# Reshaping a minibinder against a gene transfer agent family protein

A methionine on one of the target's helices lay in the middle of this binding site, among nonpolar neighbours and near a strand bearing a phenylalanine and a glutamate. The target was a gene transfer agent family protein from Rhizobiaceae, and the binder was a 63-residue minibinder.

Target sequence: MTDRQPVKQFFGDAEYEFHLPPELVIELERKVGAGIGSIYRRFLSSDFGLNDLLEVLRLGLIGASMEPKEASTLVKTYAGRLSVASLFMAAMPVLDALMTDAPVQPIANPAEEVPADDQE

Starting binder: NETPEEQSARLFRMYLRIFGYDPDDIDSVDDIDDPIAREFFEAFVEQQKKYFKYLEEQEKKKQ

Modelled complex:
């Protein structure tokens, strides 16, 4: 699991990671019934359905290594408890990271982090 | 590594672009003139407050 960086964000009750590798993007397309470009445009224009939001979240959790049954249960739990706006707020960053290649690169440095990785 | 505060700011700017605003023209939710967009951004701020409370509670568990 090392392709693109996962999206780490609050969802429902805790912080979770979301990631859509290519094979799960293809599965998302099947579950939604539309190509990824069309799905992205629906999100940008608020033309998505609830199932679109929930499938992005579920497959994103699976792509970041959550067990499929656990991902389904988590998303189902919050599908009945969160507003559609809240579900969109969780789903949209996952698609945005996919469509724009990578999260923003920190330009200057970092105050914060300069890695740690430093281990060299 | 991006701090939670940096992530929050980045997401705020992302949503501004989605709603058709230039992030450099918007300093606060009060600058958002479309009522539907303003409601969304108010909800976003509330969700971020919950997230920071969650992070604060996680820090207590480590102490």

All structures and binding outcomes here were computed, not measured. Initially, the binder's first helix lay against target L44, F88, M89, M92, P93 and D96, while its second ran from F88 and M89 to F10, A14 and E15. Each candidate was built from, and compared with, the parent sequence, meaning the best design so far.

## N1D

With N1D, predicted affinity stayed put. Neither residue at this loop position made steady contact with the target. The pose shifted and binder Y15 gained packing against target M89, but the substitution was not kept.

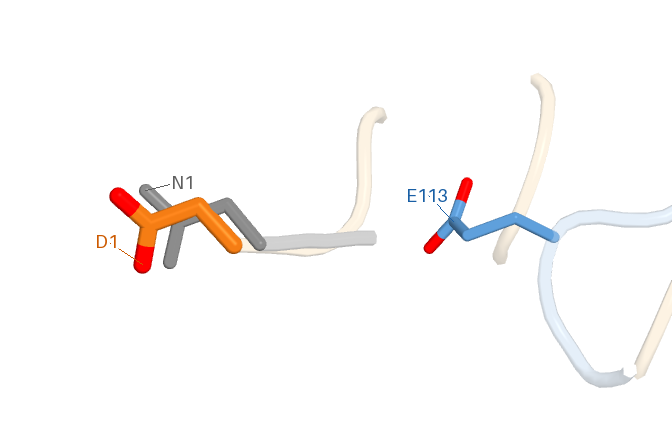
N1D is shown with target E113, with the old side chain in gray, the new one in orange and target residues in blue. These views use one predicted model apiece and draw its polar contacts as dashes; only those that persist from model to model count as bonds in the text.

## Y51R and Y54W

Carrying Y51R and Y54W, the binder formed a stronger predicted interaction than the parent sequence. Both second-helix positions kept their packing in a shifted pose. R51 replaced a hydrogen bond to target E15 with a salt bridge, pairing opposite charges, while W54 added a hydrogen bond to the target's D13 backbone. Either could have helped, and both were carried forward.

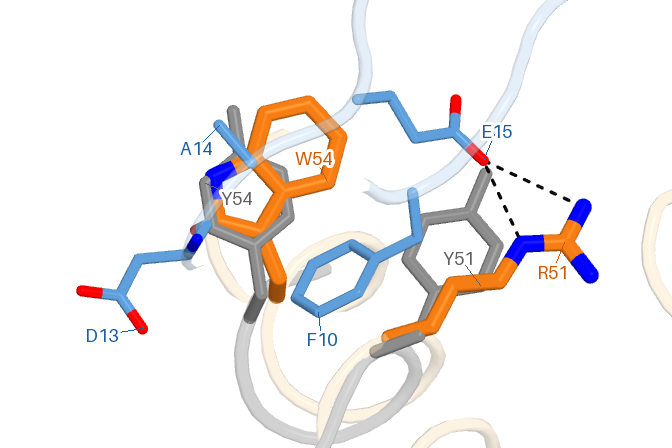
Y51R and Y54W are shown with target F10, D13, A14 and E15.

## Y15F

Y15F made for a far better binder in the predictions. Removing this first-helix hydroxyl cost a hydrogen bond to the target's M89 backbone, but the ring still packed against F88, M89 and M92 and now reached P93. A plain ring probably suited these nonpolar surroundings better.

The pose also shifted, bringing binder F19 onto target F88 and binder A43 onto target A85. Binder M14 left target M92, binder Q47 drew back from target M89, and W54 lost its new hydrogen bond. This candidate became the parent sequence.

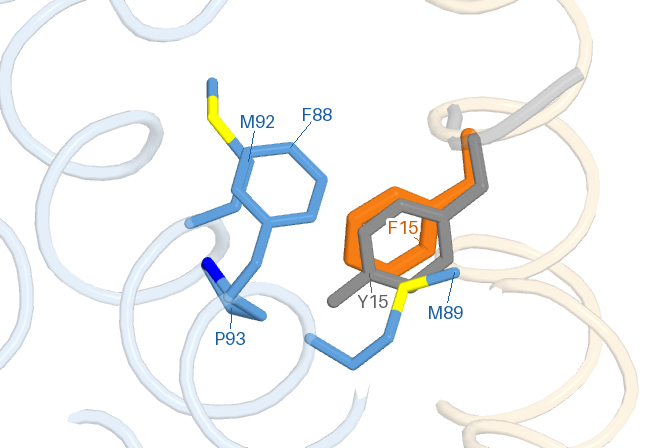
Y15F is shown with target F88, M89, M92 and P93.

## I18S and F44H

When I18S and F44H were evaluated, the candidate was predicted to bind far more weakly. Binder I18 had packed against target L44 and M92, whereas serine offered only a hydrogen bond to the L44 backbone. H44 still touched target M89, but binder F15 no longer did. Lost nonpolar packing plausibly outweighed new polar contacts with target D96, although neither substitution was tested alone.

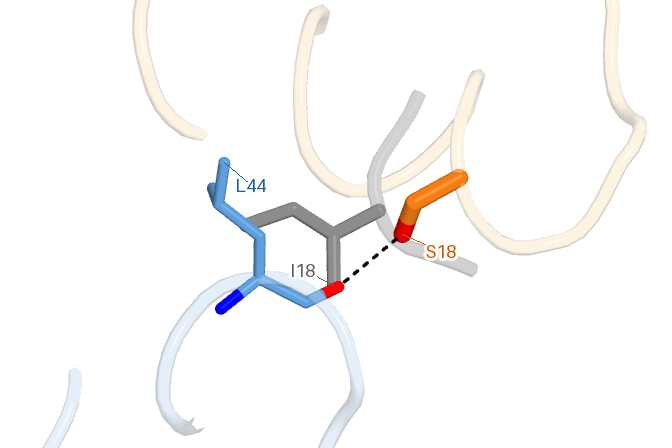
I18S is shown with target L44, with the old binder overlaid on the new pose.

## L11I and E39I

With L11I and E39I, expected affinity held steady. Isoleucine rested on target P93 as the similarly sized leucine had, and position 39 only grazed target A85 either way. The parent sequence was retained.

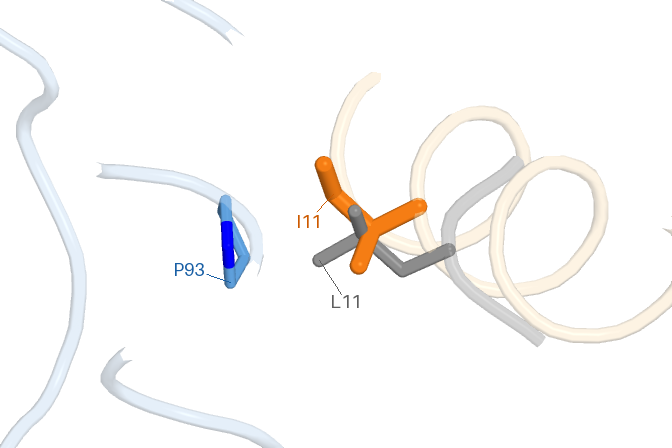
L11I is shown with target P93.

## F41M

Carrying F41M, the binder matched the parent sequence in predicted strength. Both side chains merely brushed target M89, suggesting that this second-helix ring contributed little. Binder F19 moved from target F88 to M89, and the substitution was set aside.

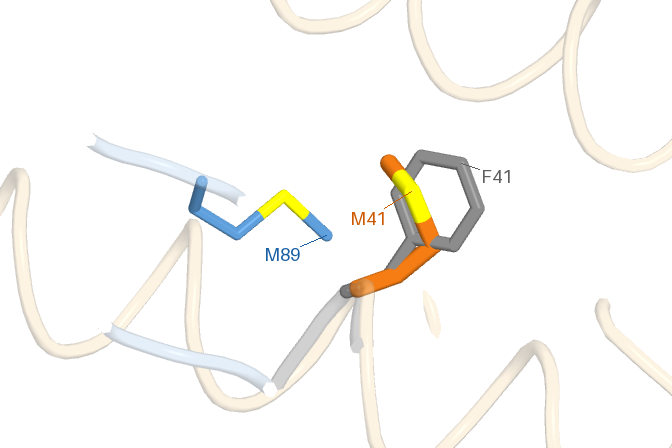
F41M is shown with target M89.

## M14F

M14F made for a worse binder in the model. Methionine had packed against target D96, and the ring also reached M92 and P93. However, binder F19 and A43 lost their hold on target F88 and A85. The rigid ring may have fitted less comfortably than flexible methionine, despite touching more.

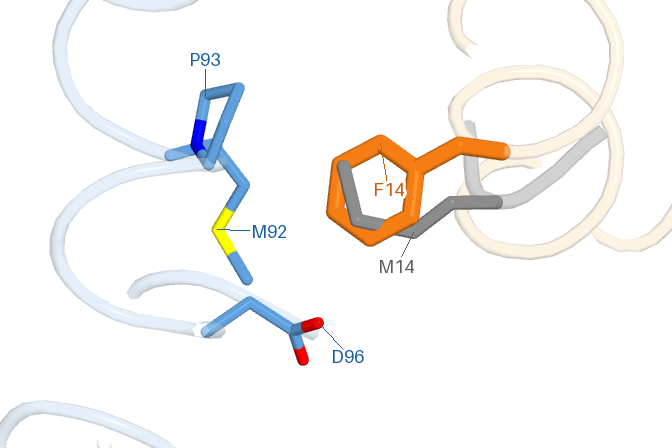
M14F is shown with target M92, P93 and D96.

## F15M and F19L

Evaluated with F15M and F19L, the binder was expected to bind far more weakly. M15 kept target M89, M92 and P93 but lost F88, which L19 still touched. Removing both first-helix rings probably left a poorer fit around F88, though the cost could not be divided between them.

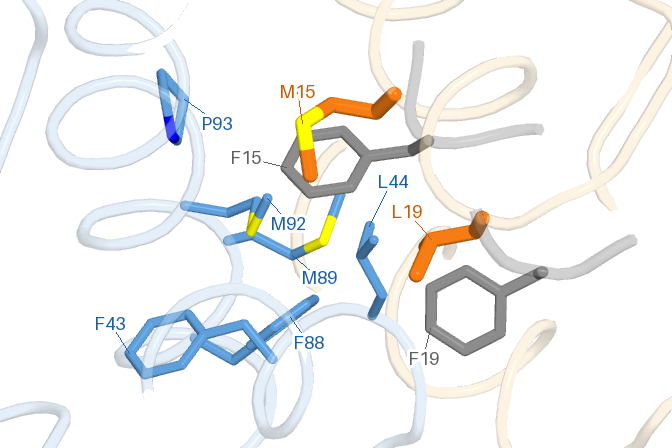
F15M and F19L are shown with target F43, L44, F88, M89, M92 and P93.

## S8T and Q47M

With S8T and Q47M, predicted affinity increased. Position 8 made no steady target contact before or after. Binder Q47 had only skimmed target F10, M89 and A90, whereas M47 settled against M89, and binder R51 gained packing on target E15. Replacing a polar amide with a nonpolar chain was the likelier cause, but this was not isolated. Both substitutions entered the parent sequence.

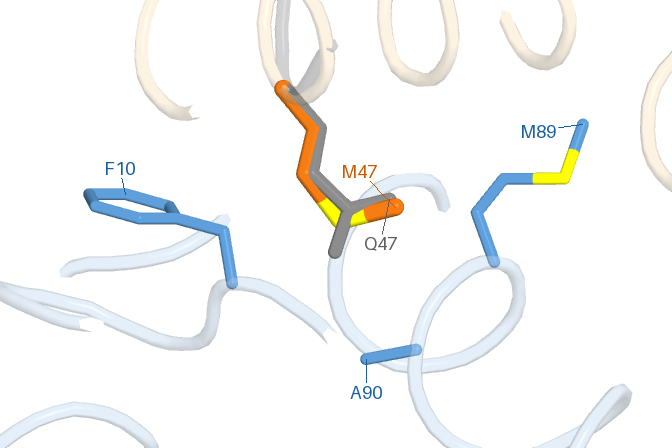
Q47M is shown with target F10, M89 and A90.

## M14F and K50Q

Carrying M14F and K50Q, the binder formed a weaker modelled interaction. Q50 packed on target F10 as lysine had. F14 added target M92, but binder F19, F40 and A43 lost contact with target F88, F48 and A85, respectively. This resembled M14F alone.

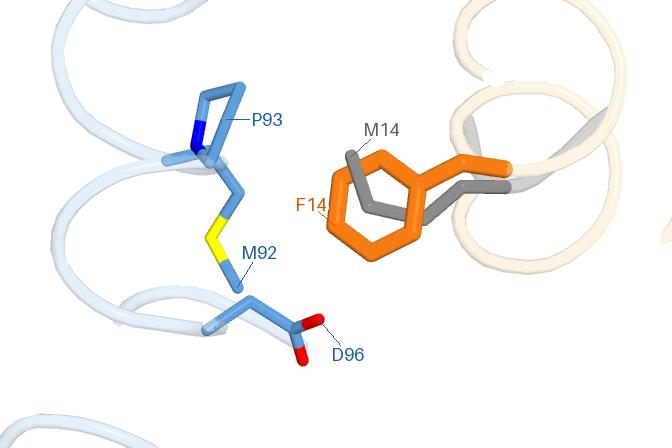
M14F is shown with target M92, P93 and D96.

## F41L and F44G

F41L and F44G left the binder about unchanged in predicted strength. Position 41 remained peripheral, and glycine gave up the packing of binder F44 on target M89. Binder F19 and R51 also lost some packing. That ring at position 44 was apparently dispensable, but the parent sequence stayed.

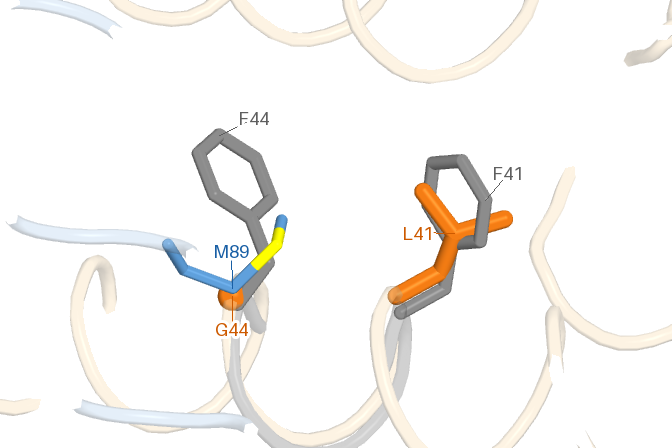
F41L and F44G are shown with target M89.

## M14F and F41L

When M14F was evaluated with F41L, computed binding was weaker. F14 again added target M92, while L41 hardly reached target M89. Nothing was lost elsewhere this time, so displaced contacts could not fully explain the recurring cost of M14F.

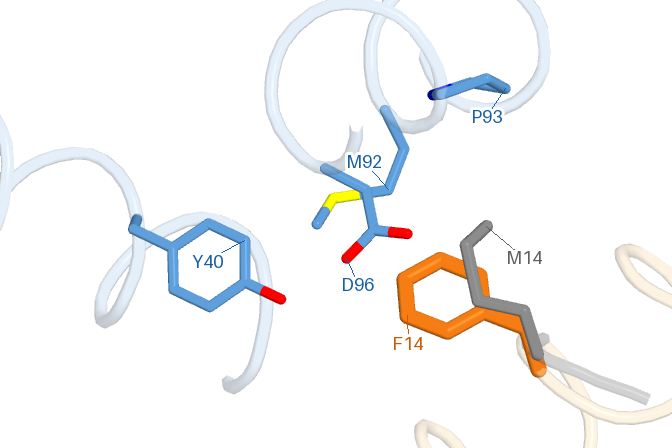
M14F is shown with target Y40, M92, P93 and D96.

## D30E and F44G

With D30E and F44G, predicted affinity stayed about level. Loop position 30 had no lasting target contact in either form. Glycine again surrendered packing on target M89, and binder R51 lost packing on target E15. The pair was tolerated but not adopted.

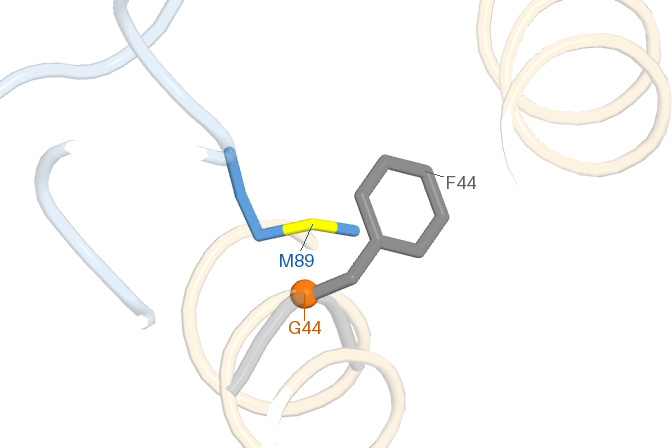
F44G is shown with target M89.

## A9E and M14F

Carrying A9E and M14F, the binder had a weaker predicted interaction than the parent sequence. Position 9 stayed clear of the target. F14 reached target M92 and binder M47 gained target F10, but binder F19, F40 and A43 again lost contacts. Given its result alone, M14F was the probable cause.

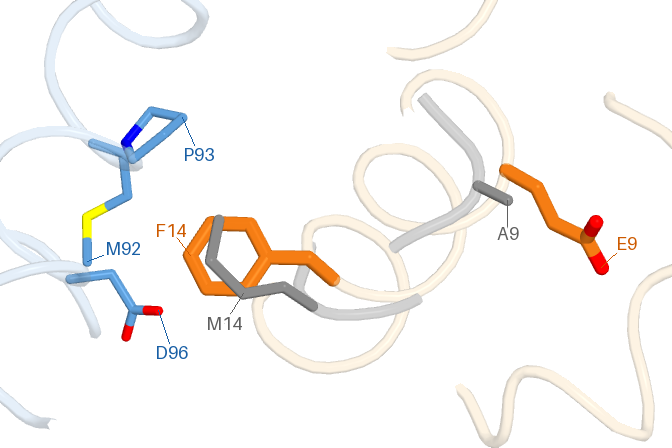
A9E and M14F are shown with target M92, P93 and D96.

## F19H and F41I

F19H and F41I made for a far worse binder in the predictions. The more polar H19 lost steady contact with the target, leaving F88, and a new salt bridge between binder R10 and target D96 did not compensate. I41 remained marginal. Earlier tolerance at position 41 pointed toward F19H, though isoleucine there was never tested alone.

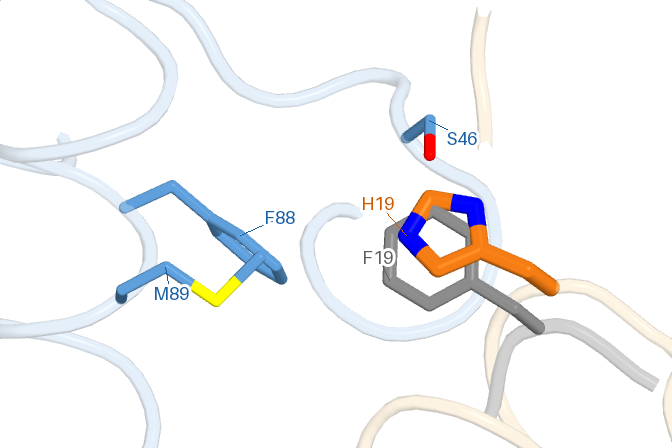
F19H is shown with target S46, F88 and M89.

## F40G and K50R

Evaluated with F40G and K50R, the candidate was predicted to bind far more weakly. Binder F40 had spanned target F48, A85, F88 and M89, whereas glycine scarcely reached M89. R50 preserved both the positive charge and the packing on target F10, so the missing ring was the likely cause.

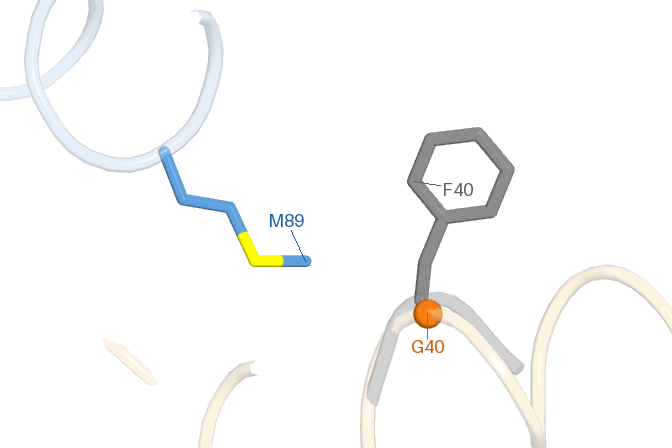
F40G is shown with target M89, with the old binder overlaid on the new pose.

## L11I and F40I

With L11I and F40I, expected affinity fell sharply. I11 kept target P93, as when it was tolerated earlier. I40 retained target A85 and M89 but lost F48 and F88, and binder A43 left A85. Nonpolar character alone seemed insufficient without the ring's reach.

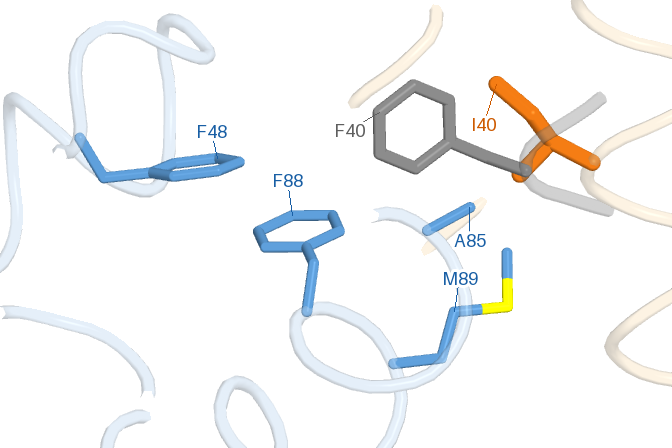
F40I is shown with target F48, A85, F88 and M89.

## What this target wants from a binder

The best design carried S8T, Y15F, Q47M, Y51R and Y54W. It was predicted to bind far better than the start, with a confidently modelled interface.

Final binder: NETPEEQTARLFRMFLRIFGYDPDDIDSVDDIDDPIAREFFEAFVEMQKKRFKWLEEQEKKKQ

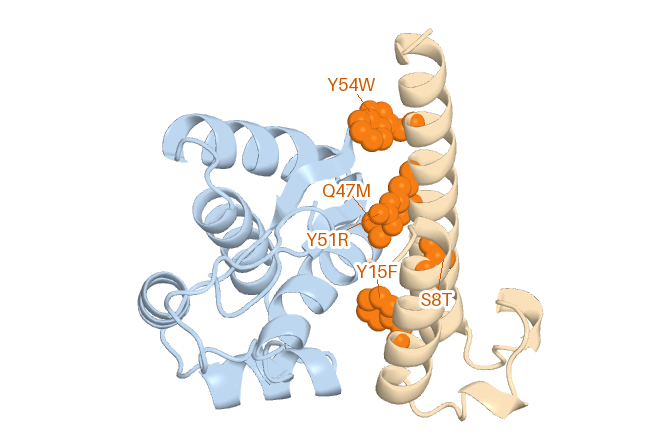
The final complex is shown with the target in pale blue, the binder in pale orange and side chains that differ from the start as orange spheres.

The predictions favored nonpolar coverage of target F88, M89 and M92. The clearest case was phenylalanine rather than tyrosine at binder position 15. Evidence from paired substitutions also supported phenylalanines at 19 and 40, isoleucine at 18 against target L44, and methionine at 47 against target M89. At the strand, the favored combination was binder R51 opposite target E15 and binder W54 across target F10, A14 and E15.

Binder positions 41 and 44 tolerated smaller side chains, and position 11 accepted leucine or isoleucine. The predictions argued against phenylalanine in place of binder M14, and against smaller or more polar side chains in place of binder F15, I18, F19 and F40.